# Sequence changes in a nanobody against a polyhydroxyalkanoic acid system protein

The target was a polyhydroxyalkanoic acid system protein from Planctomycetota.

Target sequence: MKKLEVRVPHELDREEMRRRINDGLEKARAEYGATVGPIQSHWEAEDRIRIMLTVMGMQFNGQIENMGKELVVQLDLPGMASLFASKIQSGIQERLGGLVGSQQA

Starting nanobody, numbered sequentially along the chain: QVQLQESGGGLVQPGGSLRLSCAASGFTSSILDMRWYRQAPGEEREFVAFIFLVFGPTNYADSVKGRFTISRDNGKNTLYLQMNSLKPEDTAVYFCVATDGRGRKSWGQGTQVTVSS

A model of the two together, with the target as the first chain:
Amino acid sequence: MKKLEVRVPHELDREEMRRRINDGLEKARAEYGATVGPIQSHWEAEDRIRIMLTVMGMQFNGQIENMGKELVVQLDLPGMASLFASKIQSGIQERLGGLVGSQQA
Amino acid sequence: QVQLQESGGGLVQPGGSLRLSCAASGFTSSILDMRWYRQAPGEEREFVAFIFLVFGPTNYADSVKGRFTISRDNGKNTLYLQMNSLKPEDTAVYFCVATDGRGRKSWGQGTQVTVSS
């Protein structure tokens, strides 16, 4: 099992970050839910959300935590998904970079 | 910027087969998923097939399930659509689409598929 950690700096306050994370998850469900299956999430703490999904029989379990000046993403890569670690890391960084650095349209 | 070029369209009889290709160039490392859409004259674009480029989960429109297969060449930035058991209603211009990590889409120019006896 390979573990990824991605750190994304930001200057957003807690409430705006929470809103953008929630909105981003709803957009992801709308765009990818039919292909990757249900994207489950719940807030474990005020600033930490757990995200879980099963894709092609592989269970993905990750979290996003807002540390105030940065988001820290931790994701366990099961099985063959570990072979795509660099692509997954880049995808997470690009998605979250866009989320924190722009106005969501 | 990603550029996409489709090929492989043509005229085929009902029940026949075609394989479409989509070559991607430019900043292809940013691509997370690729899709096929189609558009018949006077109609809106219609989703056909989807492939996620990380481990390859796929999805299809109900109208093509069991007949069409989306795939990719791991060593080349090429997406394929194998179309079997073609029907006249499959007649359309087929478009390849790539989506990056920010959700931005790049579209190809399209390739014509005509299914007629």
């Amino acid at each position: 099992m390979k573990k990824l950690e991605v750190r994304v700096p930001h200057e957003l306050d807690r409430e705006e970050m929470r809103r953008r994370i929630n909105d981003g998850l709803e957009k992801a469900r709308a765009e990818y839910g039919a292909t990757v299956g249900p994207i489950q999430s719940h807030w474990e703490a005020e600033d930490r959300i757990r995200i879980m999904l099963t894709v092609m029989g592989m269970q993905f379990n990750g979290q996003i935590e807002n540390m105030g000046k940065e988001l820290v993403v931790q994701l366990d890569l099961p099985g063959m998904a570990s072979l795509f670690a660099s692509k997954i890391q880049s995808g997470i960084q690009e998605r979250l970079g866009g989320l924190v650095g722009s106005q969501q349209a | 910027q990603v550029q996409l070029q489709e090929s492989g369209g043509g005229l085929v009889q009902p029940g026949g087969s075609l394989r479409l290709s989509c070559a991607a160039s430019g900043f292809t490392s940013s691509i997370l998923d690729m899709r096929w859409y189609r558009q018949a004259p006077g109609e809106e674009r219609e989703f056909v097939a989807f492939i996620f480029l990380v481990f390859g989960p796929t999805n299809y429109a109900d109208s093509v399930k069991g007949r069409f297969t989306i795939s990719r060449d791991n060593g080349k930035n090429t997406l394929y659509l194998q179309m079997n058991s073609l029907k006249p209603e499959d007649t359309a211009v087929y478009f390849c689409v790539a989506t990056d990590g920010r959700g931005r889409k790049s579209w190809g120019q399209g390739t014509q598929v005509t299914v007629s006896s």

Every structure and outcome here came from a predictive model, and none was measured.

Trial 1. We began with two changes to the binder, Phe52 to Met in CDR2 and Gly101 to Ala in CDR3. Phe52 grazed target Tyr32, while the backbone of Gly101 hydrogen-bonded to target Glu94 and Arg95. The modelled interaction got stronger, and this design became the parent sequence. Met52 packed against target Tyr32 and Val36, and Ala101 against target Gly91 and Glu94, while binder Asp100 no longer sat near the like charge of Glu94. Closer packing or less repulsion may have helped, but neither change was tested alone.

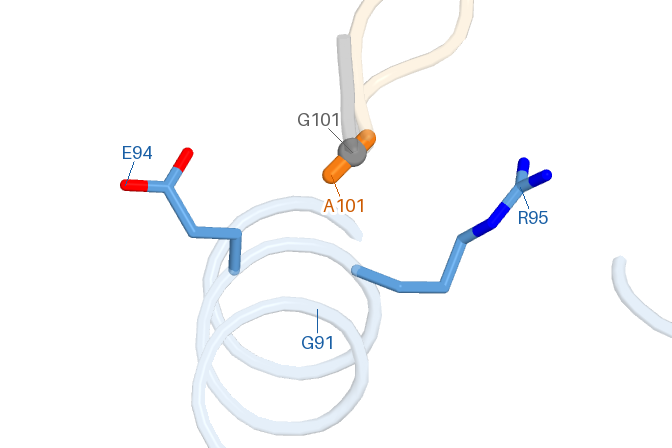
Gly101 to Ala beside target Gly91, Glu94 and Arg95, with the old residue gray, the new one orange and the target's residues blue. Here and below, any dashes link polar atoms that lie close in one sampled model; the description keeps to bonds found in a majority of the models.

Trial 2. Next came Leu32 to Tyr in CDR1, with Phe55 to Leu and Asn59 to Ser in CDR2. Leu32 brushed target Tyr32, Asn59 brushed target Ala34 and Thr35, and Phe55 nestled among target Met58, Phe60, Ala81 and Phe84. By the model, the variant was much less likely to bind. It could not be placed reliably, perhaps because leucine filled that hydrophobic patch less fully than an aromatic ring, though the other changes could have contributed.

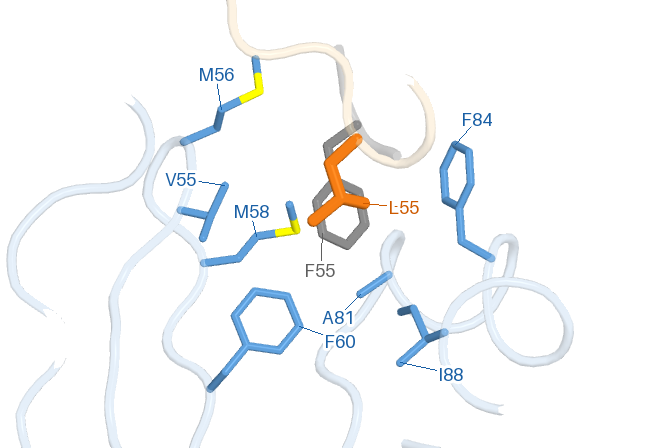
Phe55 to Leu, overlaid on the parent pose, among target Met58, Phe60, Ala81 and Phe84.

Trial 3. The single change Pro57 to Arg replaced a CDR2 residue resting on target Thr35 and Met56. The modelled interaction got far weaker, and no dependable arrangement emerged. Proline is compact and restricts the backbone, so a long, charged arginine may have disturbed both the packing and the loop's shape.

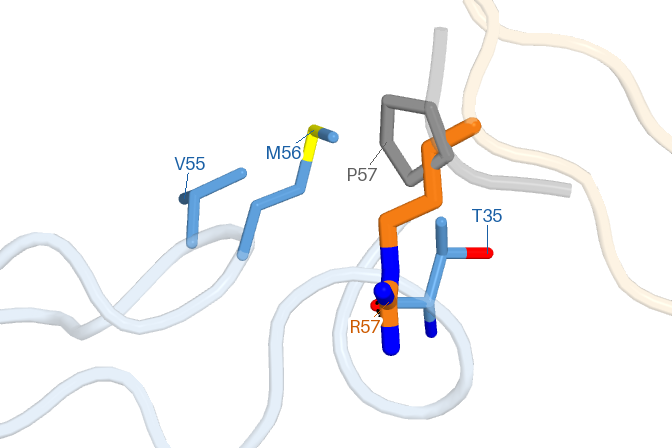
Pro57 to Arg near target Thr35, Val55 and Met56.

Trial 4. This trial paired Phe50 to Tyr with Pro57 to Gly, both in CDR2. Phe50 lay against target Tyr32 and Thr35, and Pro57 against target Thr35 and Met56. Binding became much less likely in the model, which left the complex uncertain. The added hydroxyl may have crowded the contact, or glycine may have loosened the loop.

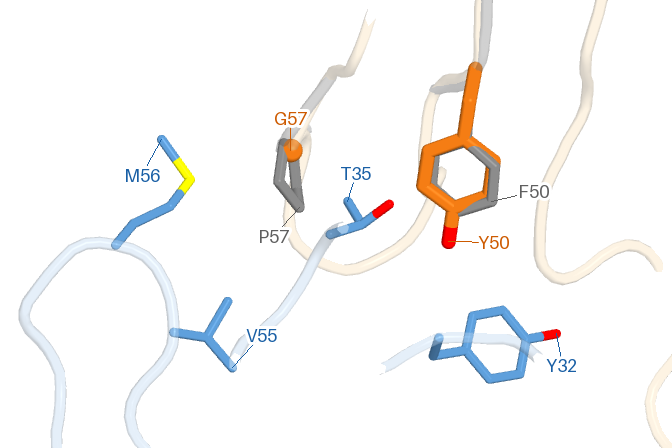
Phe50 to Tyr and Pro57 to Gly, overlaid on the parent pose, with target Tyr32, Thr35, Val55 and Met56.

Trial 5. CDR2 took three changes: Leu53 to Glu, Phe55 to Gly and Pro57 to Ala. Leu53 had no consistent partner, Phe55 occupied the patch around target Phe60 and Phe84, and Pro57 met target Thr35 and Met56. The result was a far weaker modelled interaction, with no trustworthy pose. Losing the phenyl ring was a plausible cause, although inseparable from the other changes.

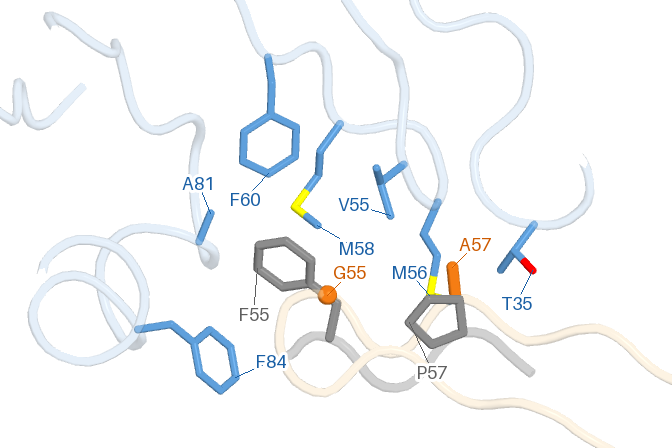
Phe55 to Gly and Pro57 to Ala with target Thr35, Met56, Met58, Phe60 and Phe84.

Trial 6. In CDR1, Arg35 to Trp replaced a residue that formed a salt bridge with target Glu31. The model judged this variant much less likely to bind and did not settle on a placement. Tryptophan is bulky and neutral, so the lost charge pair or a poor fit could have been responsible.

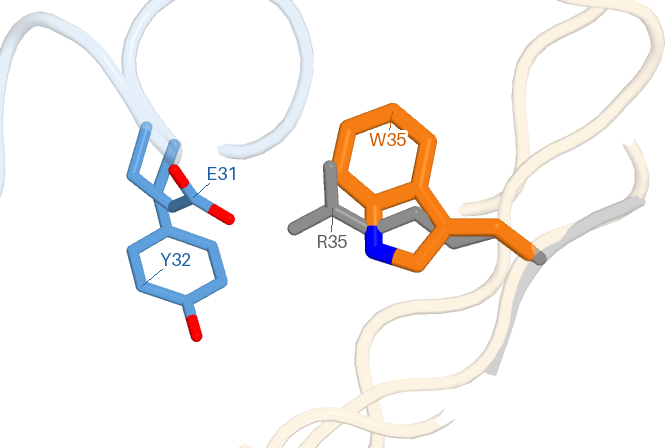
Arg35 to Trp, overlaid on the parent pose, beside target Glu31 and Tyr32.

Trial 7. Phe50 to Ile exchanged the ring lying against target Tyr32 and Thr35 for a branched aliphatic group. The modelled interaction got much stronger, and the change entered the parent sequence. Ile50 kept both partners, and binder Met52 now also reached target Thr35. The smaller hydrophobic side chain probably let this face of CDR2 sit more snugly against the target helix.

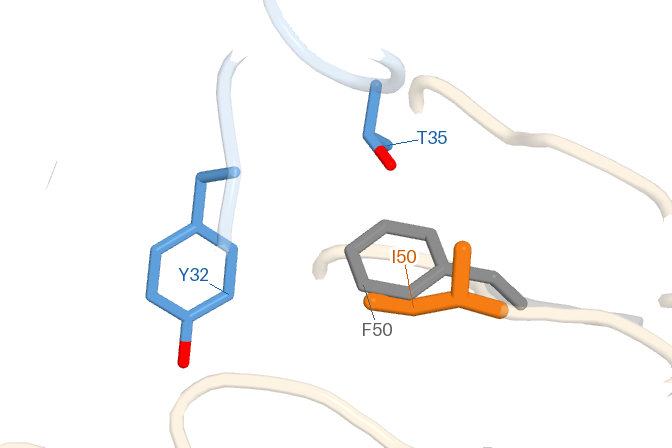
Phe50 to Ile beside target Tyr32 and Thr35.

Trial 8. Thr58 to Asn in CDR2 came with Ala101 to Leu. Thr58 skimmed target Thr35, while Ala101 touched target Glu94 and made a backbone hydrogen bond to target Arg95. The predicted interaction weakened greatly. Leu101 kept those contacts and added target Gly91, and Asn58 had no regular partner. Despite new contacts with target Met56 and Ala34, binder Ser29 and Ile31 lost their backbone hydrogen bonds to target Lys87, and binder Met52 left target Val36. The bulkier leucine may have tilted the nanobody.

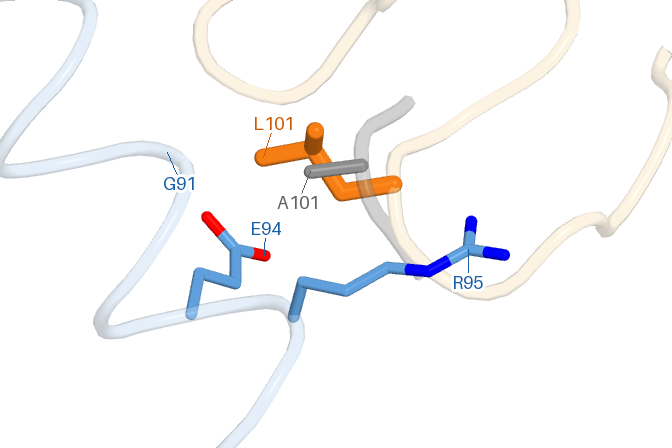
Ala101 to Leu beside target Gly91, Glu94 and Arg95.

Trial 9. Ile50 to Ser and Phe55 to Tyr altered, respectively, the contact with target Tyr32 and Thr35 and the one with target Val55, Met58, Phe60, Ala81 and Phe84. This pair was far less likely to bind, by the model, and its position was unclear. Each change put a hydroxyl into a packed surface, where burial without a hydrogen-bond partner would probably be costly.

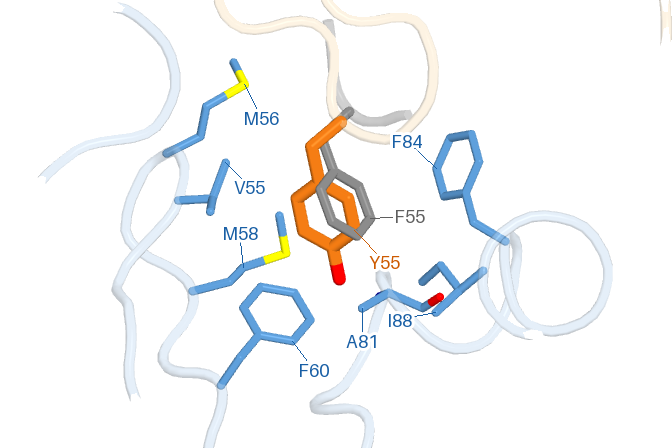
Phe55 to Tyr, overlaid on the parent pose, among target Val55, Met58, Phe60, Ala81 and Phe84.

Trial 10. Val54 to Ile added one carbon to a CDR2 side chain that leaned on target Phe84, Lys87 and Ile88. The modelled interaction stayed about the same, so the parent sequence kept valine. Ile54 met the same residues, while binder Phe55 lost contact with target Val55. The site seemed to tolerate the extra bulk without benefiting.

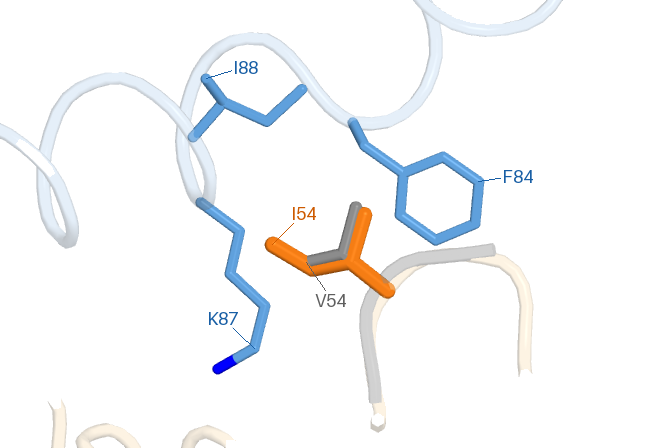
Val54 to Ile beside target Phe84, Lys87 and Ile88.

Trial 11. Gly56 to Lys in CDR2 accompanied Arg102 to Tyr in CDR3. Gly56 just reached target Met56. Arg102 lay on target Gly98 and held target Glu94 through a salt bridge and a hydrogen bond to its backbone. In the model, the interaction became much weaker. Lys56 still only grazed Met56, and Tyr102 packed against Glu94 and Gly98 without either polar link. Losing those links was a likely reason, though replacing a loop glycine could also have introduced strain.

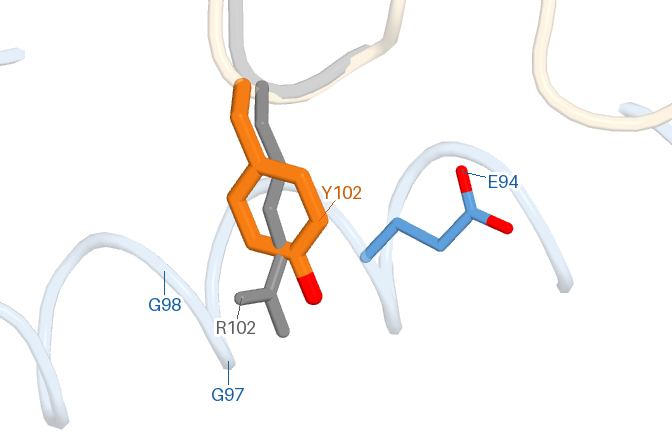
Arg102 to Tyr beside target Glu94, Gly97 and Gly98.

Trial 12. Here the binder's changes were Met52 to Tyr, Asn59 to Tyr and Arg102 to Leu. Met52 had covered target Tyr32, Thr35 and Val36, Asn59 had touched target Thr35, and Arg102 had engaged target Glu94 and Gly98. The predicted likelihood of binding fell sharply. The nanobody adopted a different pose, with Tyr52 against the target's Gln40, His42 and Met52, Tyr59 against target His42, Arg50 and Asn61, and Leu102 without a lasting partner. That move suggested the original site no longer suited it.

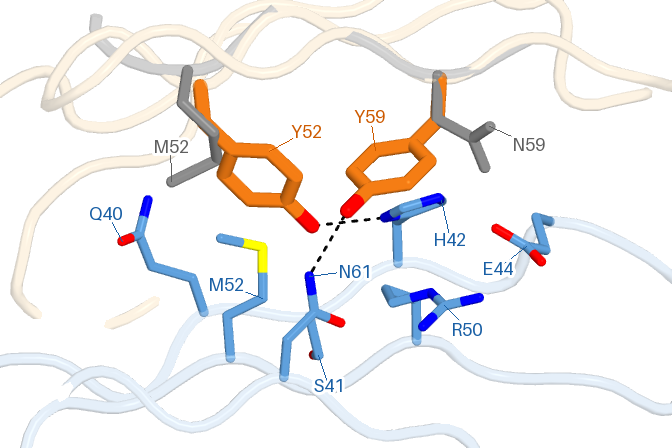
Binder Met52 to Tyr and Asn59 to Tyr near target Gln40, His42, Arg50 and Asn61, with the parent overlaid on the variant's pose.

Trial 13. Leu53 to Asp and Thr58 to Ser were combined with Lys105 to Glu in CDR3. Leu53 lightly touched target Phe84 and Lys87, Thr58 skimmed target Thr35, and Lys105 formed a salt bridge with target Glu31. The modelled interaction got far weaker, without a reliable geometry. Reversing the charge opposite Glu31 may have turned attraction into repulsion, though that change was not isolated.

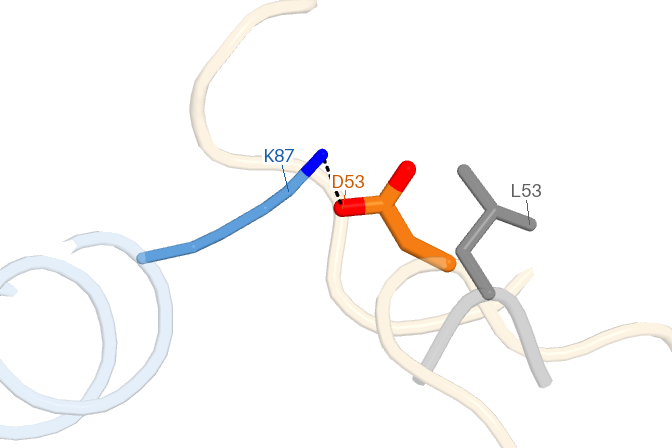
Leu53 to Asp beside target Lys87.

Trial 14. This trial made three binder changes: Leu32 to Val, Met52 to Gln and Pro57 to Ser. Leu32 rested on target Tyr32, Met52 on target Tyr32, Thr35 and Val36, and Pro57 on target Thr35, Val55 and Met56. The model found binding much less likely and offered no convincing complex. Smaller or more polar side chains probably matched this largely nonpolar surface less well.

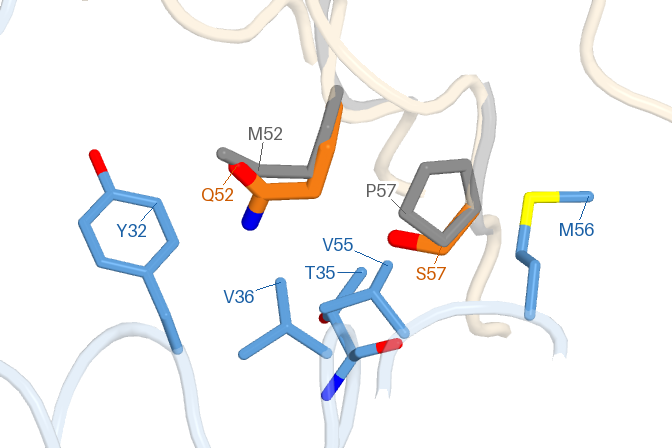
Met52 to Gln and Pro57 to Ser, overlaid on the parent pose, with target Tyr32, Thr35, Val36, Val55 and Met56.

Trial 15. Asp33 to Gln in CDR1 was paired with Arg102 to Lys. Asp33 packed against and hydrogen-bonded to target Tyr32, while Arg102 engaged target Glu94 and Gly98. A much weaker interaction was predicted, and the new contacts could not be read with confidence. Glutamine may have been too long for the hydrogen bond, or lysine, despite keeping the charge, may have lacked arginine's bonding geometry.

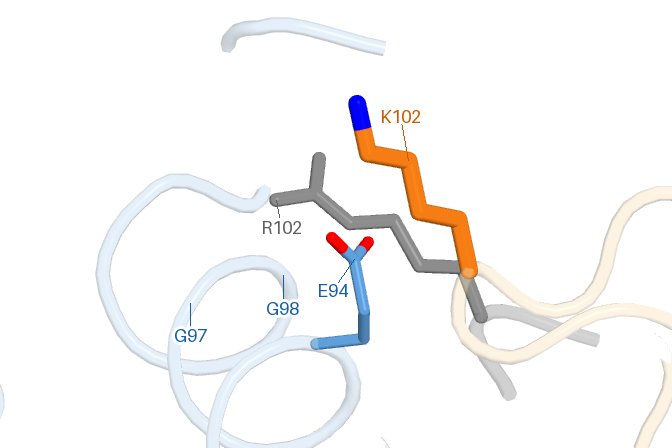
Arg102 to Lys, overlaid on the parent pose, beside target Glu94, Gly97 and Gly98.

Trial 16. Val54 to Glu came with Thr99 to Ile in CDR3. Val54 sat against target Phe84, Lys87 and Ile88, and Thr99 brushed target Tyr32. By the model, binding was far less likely, with no well-defined placement. Burying a carboxylate against Phe84 and Ile88 may have cost more than Lys87 could repay, although Ile99 could also have mattered.

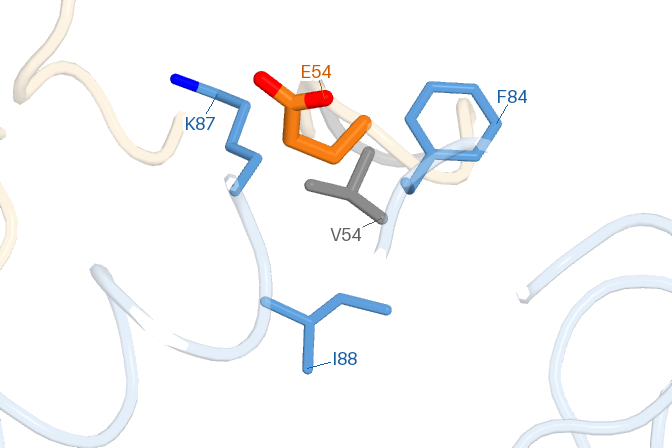
Val54 to Glu, overlaid on the parent pose, beside target Phe84, Lys87 and Ile88.

Trial 17. Thr28 to Ile and Leu32 to Ile in CDR1 were joined by Thr99 to Ser. Thr28 had no regular partner, while Leu32 rested on target Tyr32 and Thr99 grazed it. The modelled interaction got stronger, and all three changes were kept. Ile28 just reached target Lys87, Ile32 only brushed Tyr32, and Ser99 made no consistent contact, while binder Asn59 gained packing against target Ala34. These small shifts did not clearly explain the improvement.

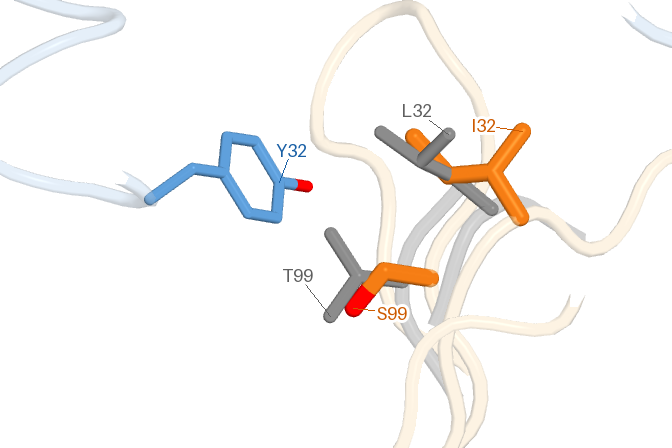
Binder Leu32 to Ile and Thr99 to Ser beside target Tyr32.

That design was the best overall, carrying Thr28 to Ile, Leu32 to Ile, Phe50 to Ile, Phe52 to Met, Thr99 to Ser and Gly101 to Ala. Its interface was confidently predicted, and its modelled interaction was much stronger than the starting nanobody's.

Final sequence: QVQLQESGGGLVQPGGSLRLSCAASGFISSIIDMRWYRQAPGEEREFVAIIMLVFGPTNYADSVKGRFTISRDNGKNTLYLQMNSLKPEDTAVYFCVASDARGRKSWGQGTQVTVSS

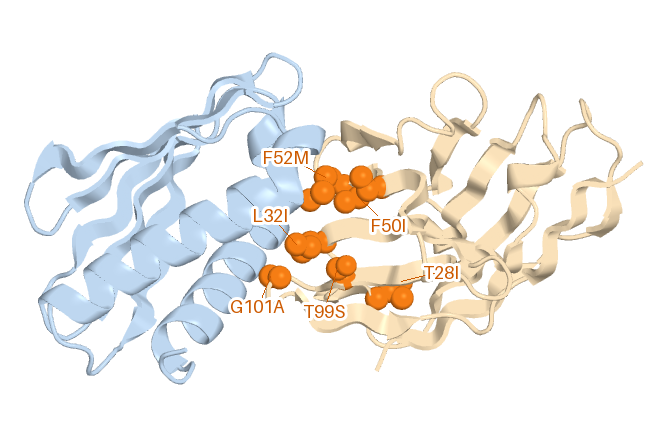
The whole final complex, with the target pale blue, the binder pale orange and the side chains that differ from the start as orange spheres.

So what did this target want from a binder? The predictions favored a hydrophobic CDR2, with Phe55 in the patch around target Phe60 and Phe84, valine or isoleucine at 54, and Pro57 against target Thr35 and Met56. Against target Tyr32 and Thr35, they favored binder Ile50 and Met52, with isoleucine at 50 the only gain traced to a single change.

Around that core, the favored designs kept complementary polar contacts: binder Arg35 and Lys105 to target Glu31, binder Arg102 to target Glu94, binder Asp33 to target Tyr32, and the CDR1 backbone to target Lys87. They also had a small residue, alanine, at binder position 101.

The predictions argued directly against arginine at binder position 57 and tryptophan at 35. Less certainly, because those changes came in groups, they disfavored making the core polar, shrinking Phe55, enlarging Ala101, or replacing Arg102 or Lys105.